Client: What is the target, and where does the binder sit on it?

Consultant: It is a peptide ABC transporter substrate-binding protein from Zarconia navalis, possibly just one domain of it. The site is a proline-rich loop and the largely nonpolar strands beside it.

Client: Here is the target sequence: MLKNPMFQSNSNEPNPATPAQMRSNGDREAVKIMVVGSPTAVTKIIHTLYRLGFAEVTAWSPPIPTAIPGEVMRVFVRRVSVDGNSQ

And the starting design, a helical minibinder of 91 residues: DLSEKYYKIAEELVKNPEGLRERVKELAKKLSEKEAAALMKALMGYLILESGEPSKKEIKIFEELFKIFEEKFPGSPEIKRIYKFFKKIVN

The predicted pose of the binder on its target:
């Protein structure tokens, strides 16, 4: 477990904040979260994640095809602060 | 099916970028707005799944596709939405 109280505090909620884009370029990394499967199954997972408070349903990409017929992917991008010693 | 067709076209655009603008313009003459959106989504899927982190050249391929389709289908909410999401993914 990373020691991330600064992550969650600084980025997520408490501060209306100084311009977010400066912070998003500093210590933050983009994490792509992909849900892959049939369209129905992907929708079900996204709605479950919404009910758990993880992300709004509208935050996900439109359904994106994969190389496999009948399979789609929906992507959600979250920027997270990692141990910022490297940058 | 049609998703597979557009995924193959997307792969071809990335692997053979020569004359990209002209090839995309010719393709665009034959596509409806929904088909153009489908190709844009297929290209986004290819770039995410095959490249992971798209290179500047690969991003430029997507940018050219968007420019041509926005010109042909000005103000399309679907095309704009796809592009905005692509920008979120690569930024």
């Amino acid at each position: 477990m990373l020691k991330n109280p600064m992550f969650q505090s600084n980025s997520n909620e408490p501060n209306p904040a100084t311009p977010a884009q400066m912070r998003s370029n500093g210590d933050r990394e983009a994490v792509k979260i992909m849900v892959v499967g049939s369209p129905t199954a992907v929708t079900k997972i996204i709605h479950t994640l919404y009910r758990l408070g993880f992300a709004e349903v509208t935050a996900w990409s439109p359904p994106i095809p994969t190389a496999i017929p009948g399979e789609v992917m929906r992507v959600f991008v979250r920027r997270v602060s990692v141990d910022g010693n490297s940058q | 099916d049609l998703s597979e067709k557009y995924y193959k076209i997307a792969e071809e655009l990335v692997k053979n970028p020569e004359g990209l603008r002209e090839r995309v313009k010719e393709l665009a003459k034959k596509l409806s707005e929904k088909e153009a959106a489908a190709l844009m989504k297929a290209l986004m899927g290819y770039l995410i799944l095959e490249s992971g982190e798209p290179s500047k050249k690969e991003i430029k391929i997507f940018e050219e596709l968007f420019k041509i389709f926005e010109e042909k289908f000005p103000g399309s909410p679907e095309i704009k939405r796809i592009y905005k999401f692509f920008k979120k993914i690569v930024n």

How do they meet?

Consultant: The binder's first helix lies against target Pro65 to Ala67, its third against Pro62, Ile64, Thr66 and Met73, and its fifth against Trp60 to Pro62, Lys32, Val75 and Val77. Every structure and effect here is computed, not measured. Each mutant is compared with the parent sequence, meaning the best design up to that point.

Client: Say I claim that the binder edit p.Glu50Asp makes a better binder. Do you agree?

Consultant: I disagree; the two are predicted to be about equal. Neither acid at this position in the third helix makes a steady target contact, so shortening it probably matters little. Binder Ile48 picks up target Met34, but the parent sequence stays.

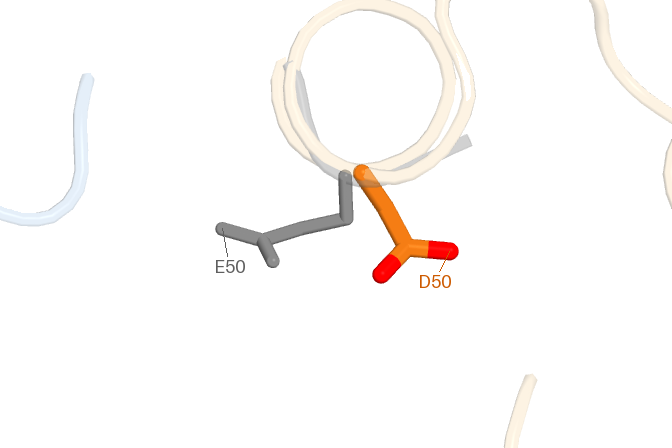
The p.Glu50Asp edit, with the old side chain gray and the new one orange; target residues are blue in close-ups, but none is near enough to appear here. Each close-up shows one of several predicted models, with close polar atoms joined by dashes; a bond that most other predictions lack is treated as absent in the text.

Client: Do p.Arg81His and p.Phe85His together leave binding intact?

Consultant: No, predicted binding is badly impaired. In the fifth helix, Arg81 rests on target Pro62, though near the like charge of Arg74, and Phe85 covers target Trp60, Ser61 and Val75. The mutant cannot be placed reliably. Small, polar histidines may cover this patch poorly, but I cannot separate the edits. Both are dropped.

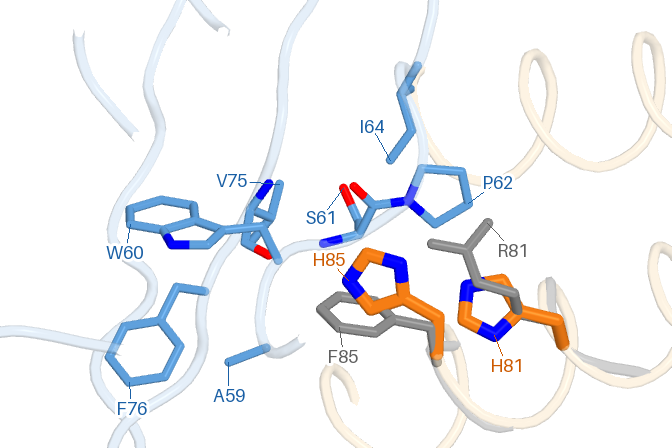
The p.Arg81His and p.Phe85His edits, with target Ala59 to Pro62, Ile64, Val75 and Phe76.

Client: How would you characterise p.Lys41Arg with p.Ala42Val?

Consultant: Very unfavourable in the prediction, so neither is kept. In the third helix, Lys41 lies on target Pro62 and Ala42 grazes Pro65, while the mutant has no trustworthy bound arrangement. Valine branches close to the backbone and suits helices less than alanine, and arginine has a bulkier tip than lysine. Either could be responsible.

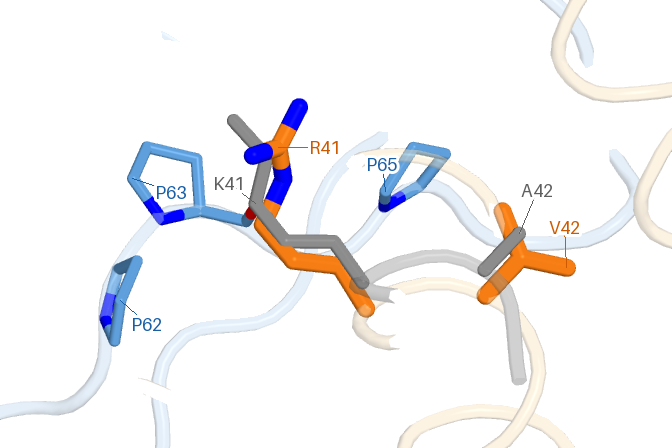
The p.Lys41Arg and p.Ala42Val edits, with target Pro62, Pro63 and Pro65.

Client: Does p.Leu49Lys with p.Phe85Trp favour binding or disfavour it?

Consultant: The pair strongly favours predicted binding, and this mutant becomes the parent sequence. Where Phe85 meets target Trp60, Ser61 and Val75, the broader tryptophan spans Ala59 through Pro62. Binder Ile89 takes up Val75 and gains a backbone hydrogen bond to target Lys32. In the third helix, Leu49's packing on target Thr66 and Met73 gives way to a lysine that only brushes them and Glu71. The larger ring is a tempting explanation, but neither edit is tested alone.

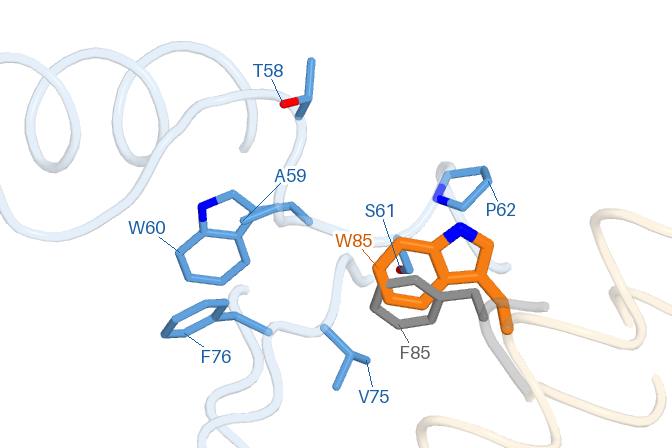
The p.Phe85Trp edit, with target Thr58 to Pro62, Val75 and Phe76.

Client: Suppose I say p.Ile89Val improves on that parent sequence.

Consultant: I disagree; it is predicted to bind worse and is not kept. Near the end of the fifth helix, valine packs against target Lys32, Val75 and Val77, but Ile89's backbone hydrogen bond to Lys32 disappears. Binder Glu53 gains a salt bridge to that lysine, while binder Glu4 loses target Pro69. The shorter side chain may let the binder settle differently.

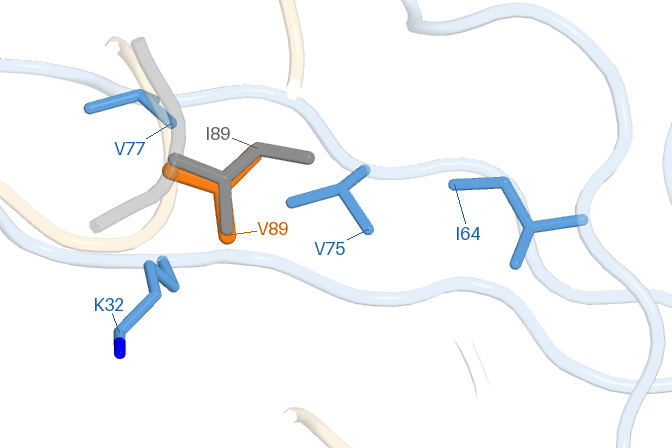
The p.Ile89Val edit, with target Lys32, Ile64, Val75 and Val77.

Client: Does binding survive p.Trp85Tyr?

Consultant: No, the predicted loss is large, and Trp85 stays. Its coverage of target Ala59 to Pro62 gives way to a complex too uncertain to read. Since the starting design manages with phenylalanine, ring size alone seems an incomplete explanation; tyrosine's hydroxyl may be poorly accommodated.

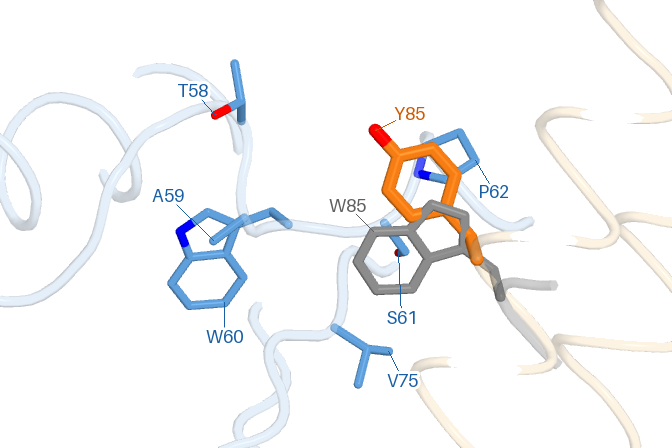
The p.Trp85Tyr edit, with target Thr58 to Pro62 and Val75.

Client: What is the effect of p.Lys41Pro?

Consultant: Modelled binding suffers greatly, so it is discarded. Both residues only skim target Pro63, Ile64 and Pro65, so the contacts do not explain it. Proline lacks the amide hydrogen a helix needs and probably distorts the third helix.

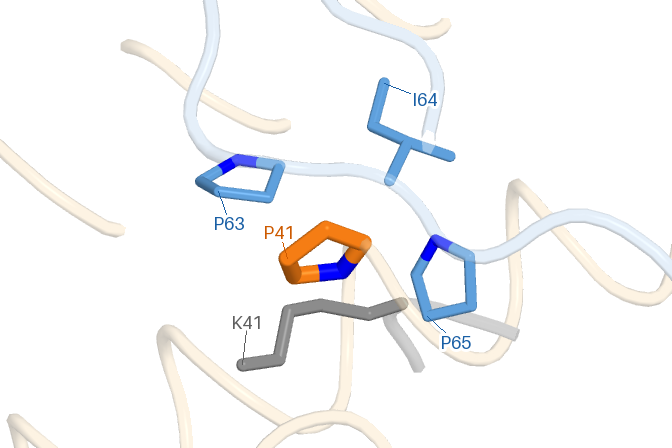
The p.Lys41Pro edit, with target Pro63, Ile64 and Pro65.

Client: Do p.Ala42Arg and p.Asn91His help or hinder?

Consultant: Together they hinder predicted binding, and neither is retained. Ala42 hardly reaches target Pro65, whereas arginine packs on it and hydrogen bonds to the backbone of Pro65 and Thr66. But binder Glu4 loses target Pro69, and binder Tyr7 loses Thr66. At the binder's tail, histidine gives up Asn91's faint contact with target Ala30 and Arg79. Arginine may displace the first helix, though the blame could lie with either edit.

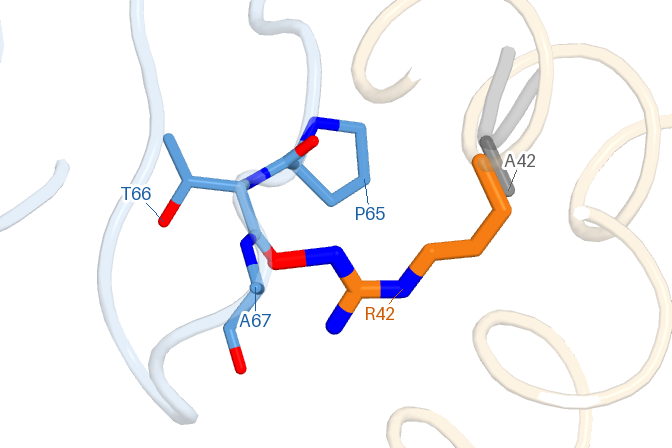
The p.Ala42Arg edit, with target Pro65, Thr66 and Ala67.

Client: Agree or disagree: p.Ile48Asn with p.Ile89Phe gives a better binder.

Consultant: Disagree; it is predicted to be far worse, and both isoleucines stay. Ile48, in the third helix, packs on target Met34 and Met73, while Ile89 holds Lys32 and Val75. No dependable complex emerges for the mutant. Polar asparagine is a poor partner for methionines, and phenylalanine may crowd the strands, but their shares are unknown.

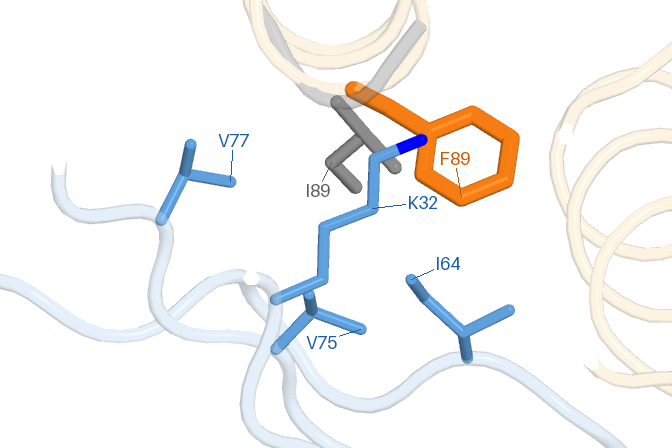
The p.Ile89Phe edit, with target Lys32, Ile64, Val75 and Val77.

Client: Is binding preserved with p.Lys41Val and p.Met44Leu?

Consultant: No, it falls sharply in the prediction, and both are rejected. Lys41 skims target Pro63 to Pro65, and Met44, a helical turn along, rests on Ile64. The mutant's placement is uncertain. Valine may weaken the helix, or branched leucine may fail to fit where flexible methionine does.

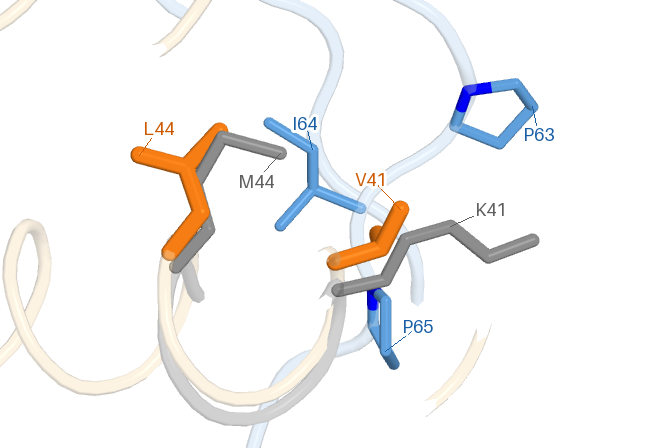
The p.Lys41Val and p.Met44Leu edits, with target Pro63, Ile64 and Pro65.

Client: How would you describe p.Gly45Trp?

Consultant: Highly unfavourable for predicted binding, so it is dropped. Gly45, in the third helix, lightly touches target Ile64, Pro65 and Met73, and with tryptophan there is no convincing docked structure. The helix probably passes too close to the target to admit a large ring.

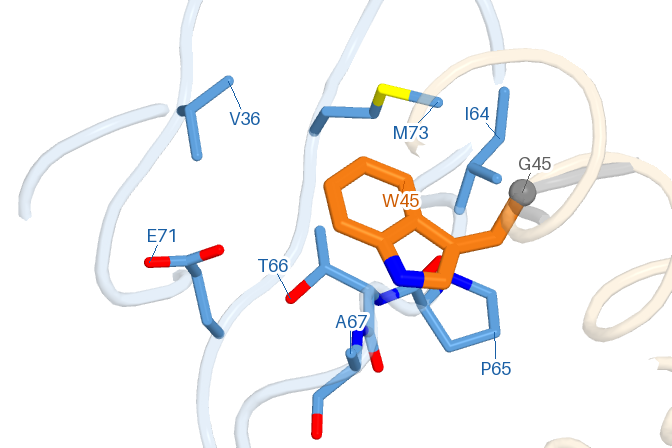
The p.Gly45Trp edit, with target Val36, Ile64 to Ala67, Glu71 and Met73.

Client: And which way does p.Gly45Val push binding?

Consultant: Strongly downward, as modelled, again with no reliable complex. Even valine seems too much for the space beside target Ile64, Pro65 and Met73. Gly45 stays, its light contacts apparently reflecting a close fit with little room to fill.

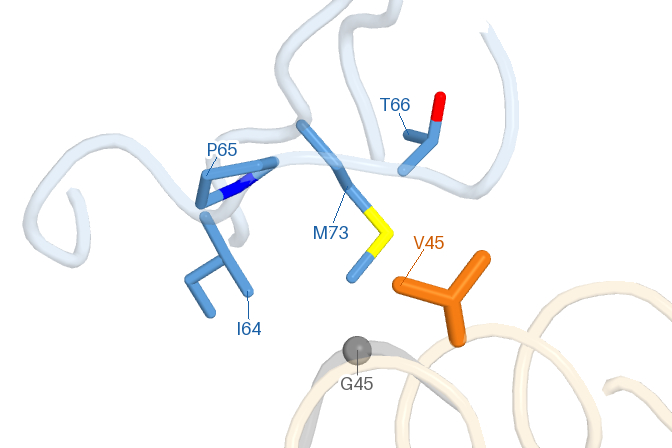
The p.Gly45Val edit, with target Ile64, Pro65, Thr66 and Met73.

Client: My claim is that p.Glu4Met beats the parent sequence. Agreed?

Consultant: Agreed, it is predicted to bind better and becomes the parent sequence. Glu4, in the first helix, packs on target Pro69; methionine keeps that contact and adds Ala67. A flexible, uncharged side chain plausibly suits these nonpolar loop residues better than a carboxylate.

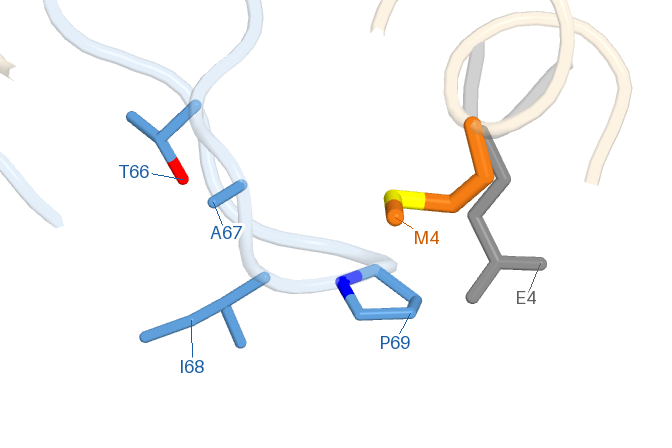
The p.Glu4Met edit, with target Thr66 to Pro69.

Client: Does p.Ile79Leu leave binding intact?

Consultant: Yes, predicted binding is essentially untouched. Neither residue at this position in the fifth helix has a lasting target contact, and their chemistry is similar. The parent sequence keeps Ile79.

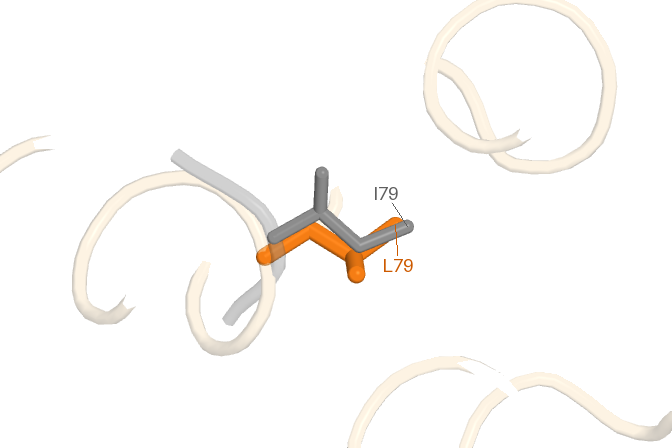
The p.Ile79Leu edit, with no target residue near enough to draw.

Client: Characterise the effect of p.Ile48Phe.

Consultant: Unfavourable: computed binding suffers, and Ile48 stays. Isoleucine packs on target Met34 and Met73, whereas phenylalanine merely grazes Met73. Binder Lys49 also loses Met73, although binder Ile89 gains packing on target Lys32. Shape seems to matter as well as hydrophobicity, with the flat ring fitting less well.

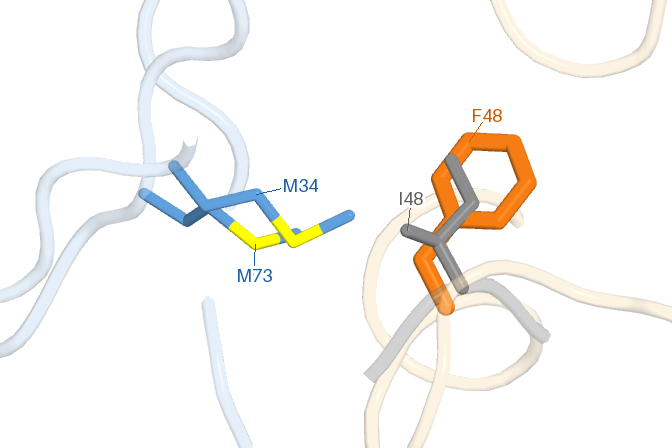
The p.Ile48Phe edit, with target Met34 and Met73.

Client: Does p.Lys41Leu favour binding or disfavour it?

Consultant: It favours predicted binding and is carried forward. In the current parent sequence, Lys41 packs on target Pro65. Leucine only brushes Pro62 through Pro65, and binder Lys49 loses its packing on Met73, so the contacts do not explain the gain. Leucine may help by placing an uncharged side chain beside a nonpolar loop while supporting the helix better than proline or valine would.

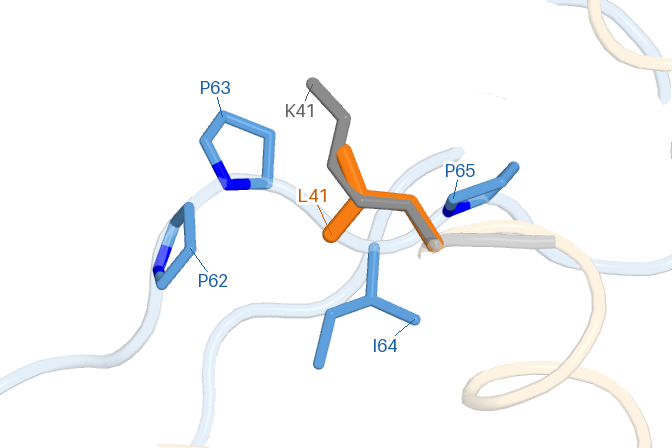
The p.Lys41Leu edit, with target Pro62 to Pro65.

Client: Which design is best overall?

Consultant: That last mutant, which combines p.Glu4Met, p.Lys41Leu, p.Leu49Lys and p.Phe85Trp. It is predicted to bind far better than the starting design, with a confidently modelled interface.

Its sequence is: DLSMKYYKIAEELVKNPEGLRERVKELAKKLSEKEAAALMLALMGYLIKESGEPSKKEIKIFEELFKIFEEKFPGSPEIKRIYKWFKKIVN

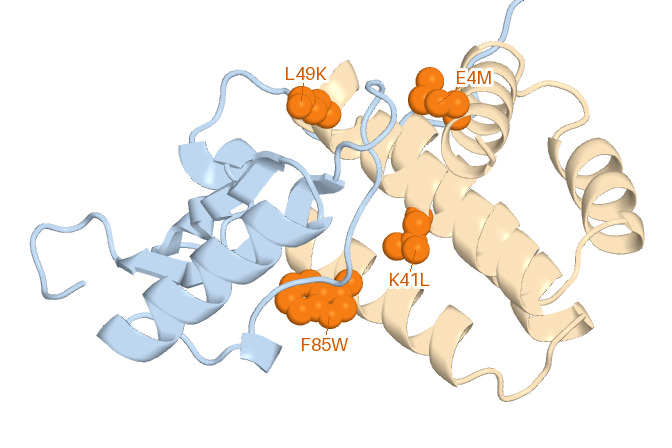
The whole final complex, with the target pale blue, the binder pale orange and the side chains that differ from the start as orange spheres.

Client: So what does this target want from a binder?

Consultant: The predictions favour mostly nonpolar, closely fitted side chains. Along the target's loop, that means binder Trp85 across Ala59 to Pro62, Arg81 on Pro62, Met44 on Ile64, Tyr7 on Thr66 and Ala67, and Met4 on Ala67 and Pro69, with helix-friendly Leu41 alongside. On the target's strands, they favour binder Ile48 against Met73 and Ile89 against Val75, its backbone bonded to Lys32, while Lys88 rests on Val77. Binder Lys49 packs on target Thr66 and forms a salt bridge with Glu71 in the final model, though its separate value is untested.

They argue against bulk at binder position 45, proline at 41, tyrosine at 85, phenylalanine at 48 and valine at 89. Conservative swaps at 50 and 79, which make no steady target contact, offer no predicted gain.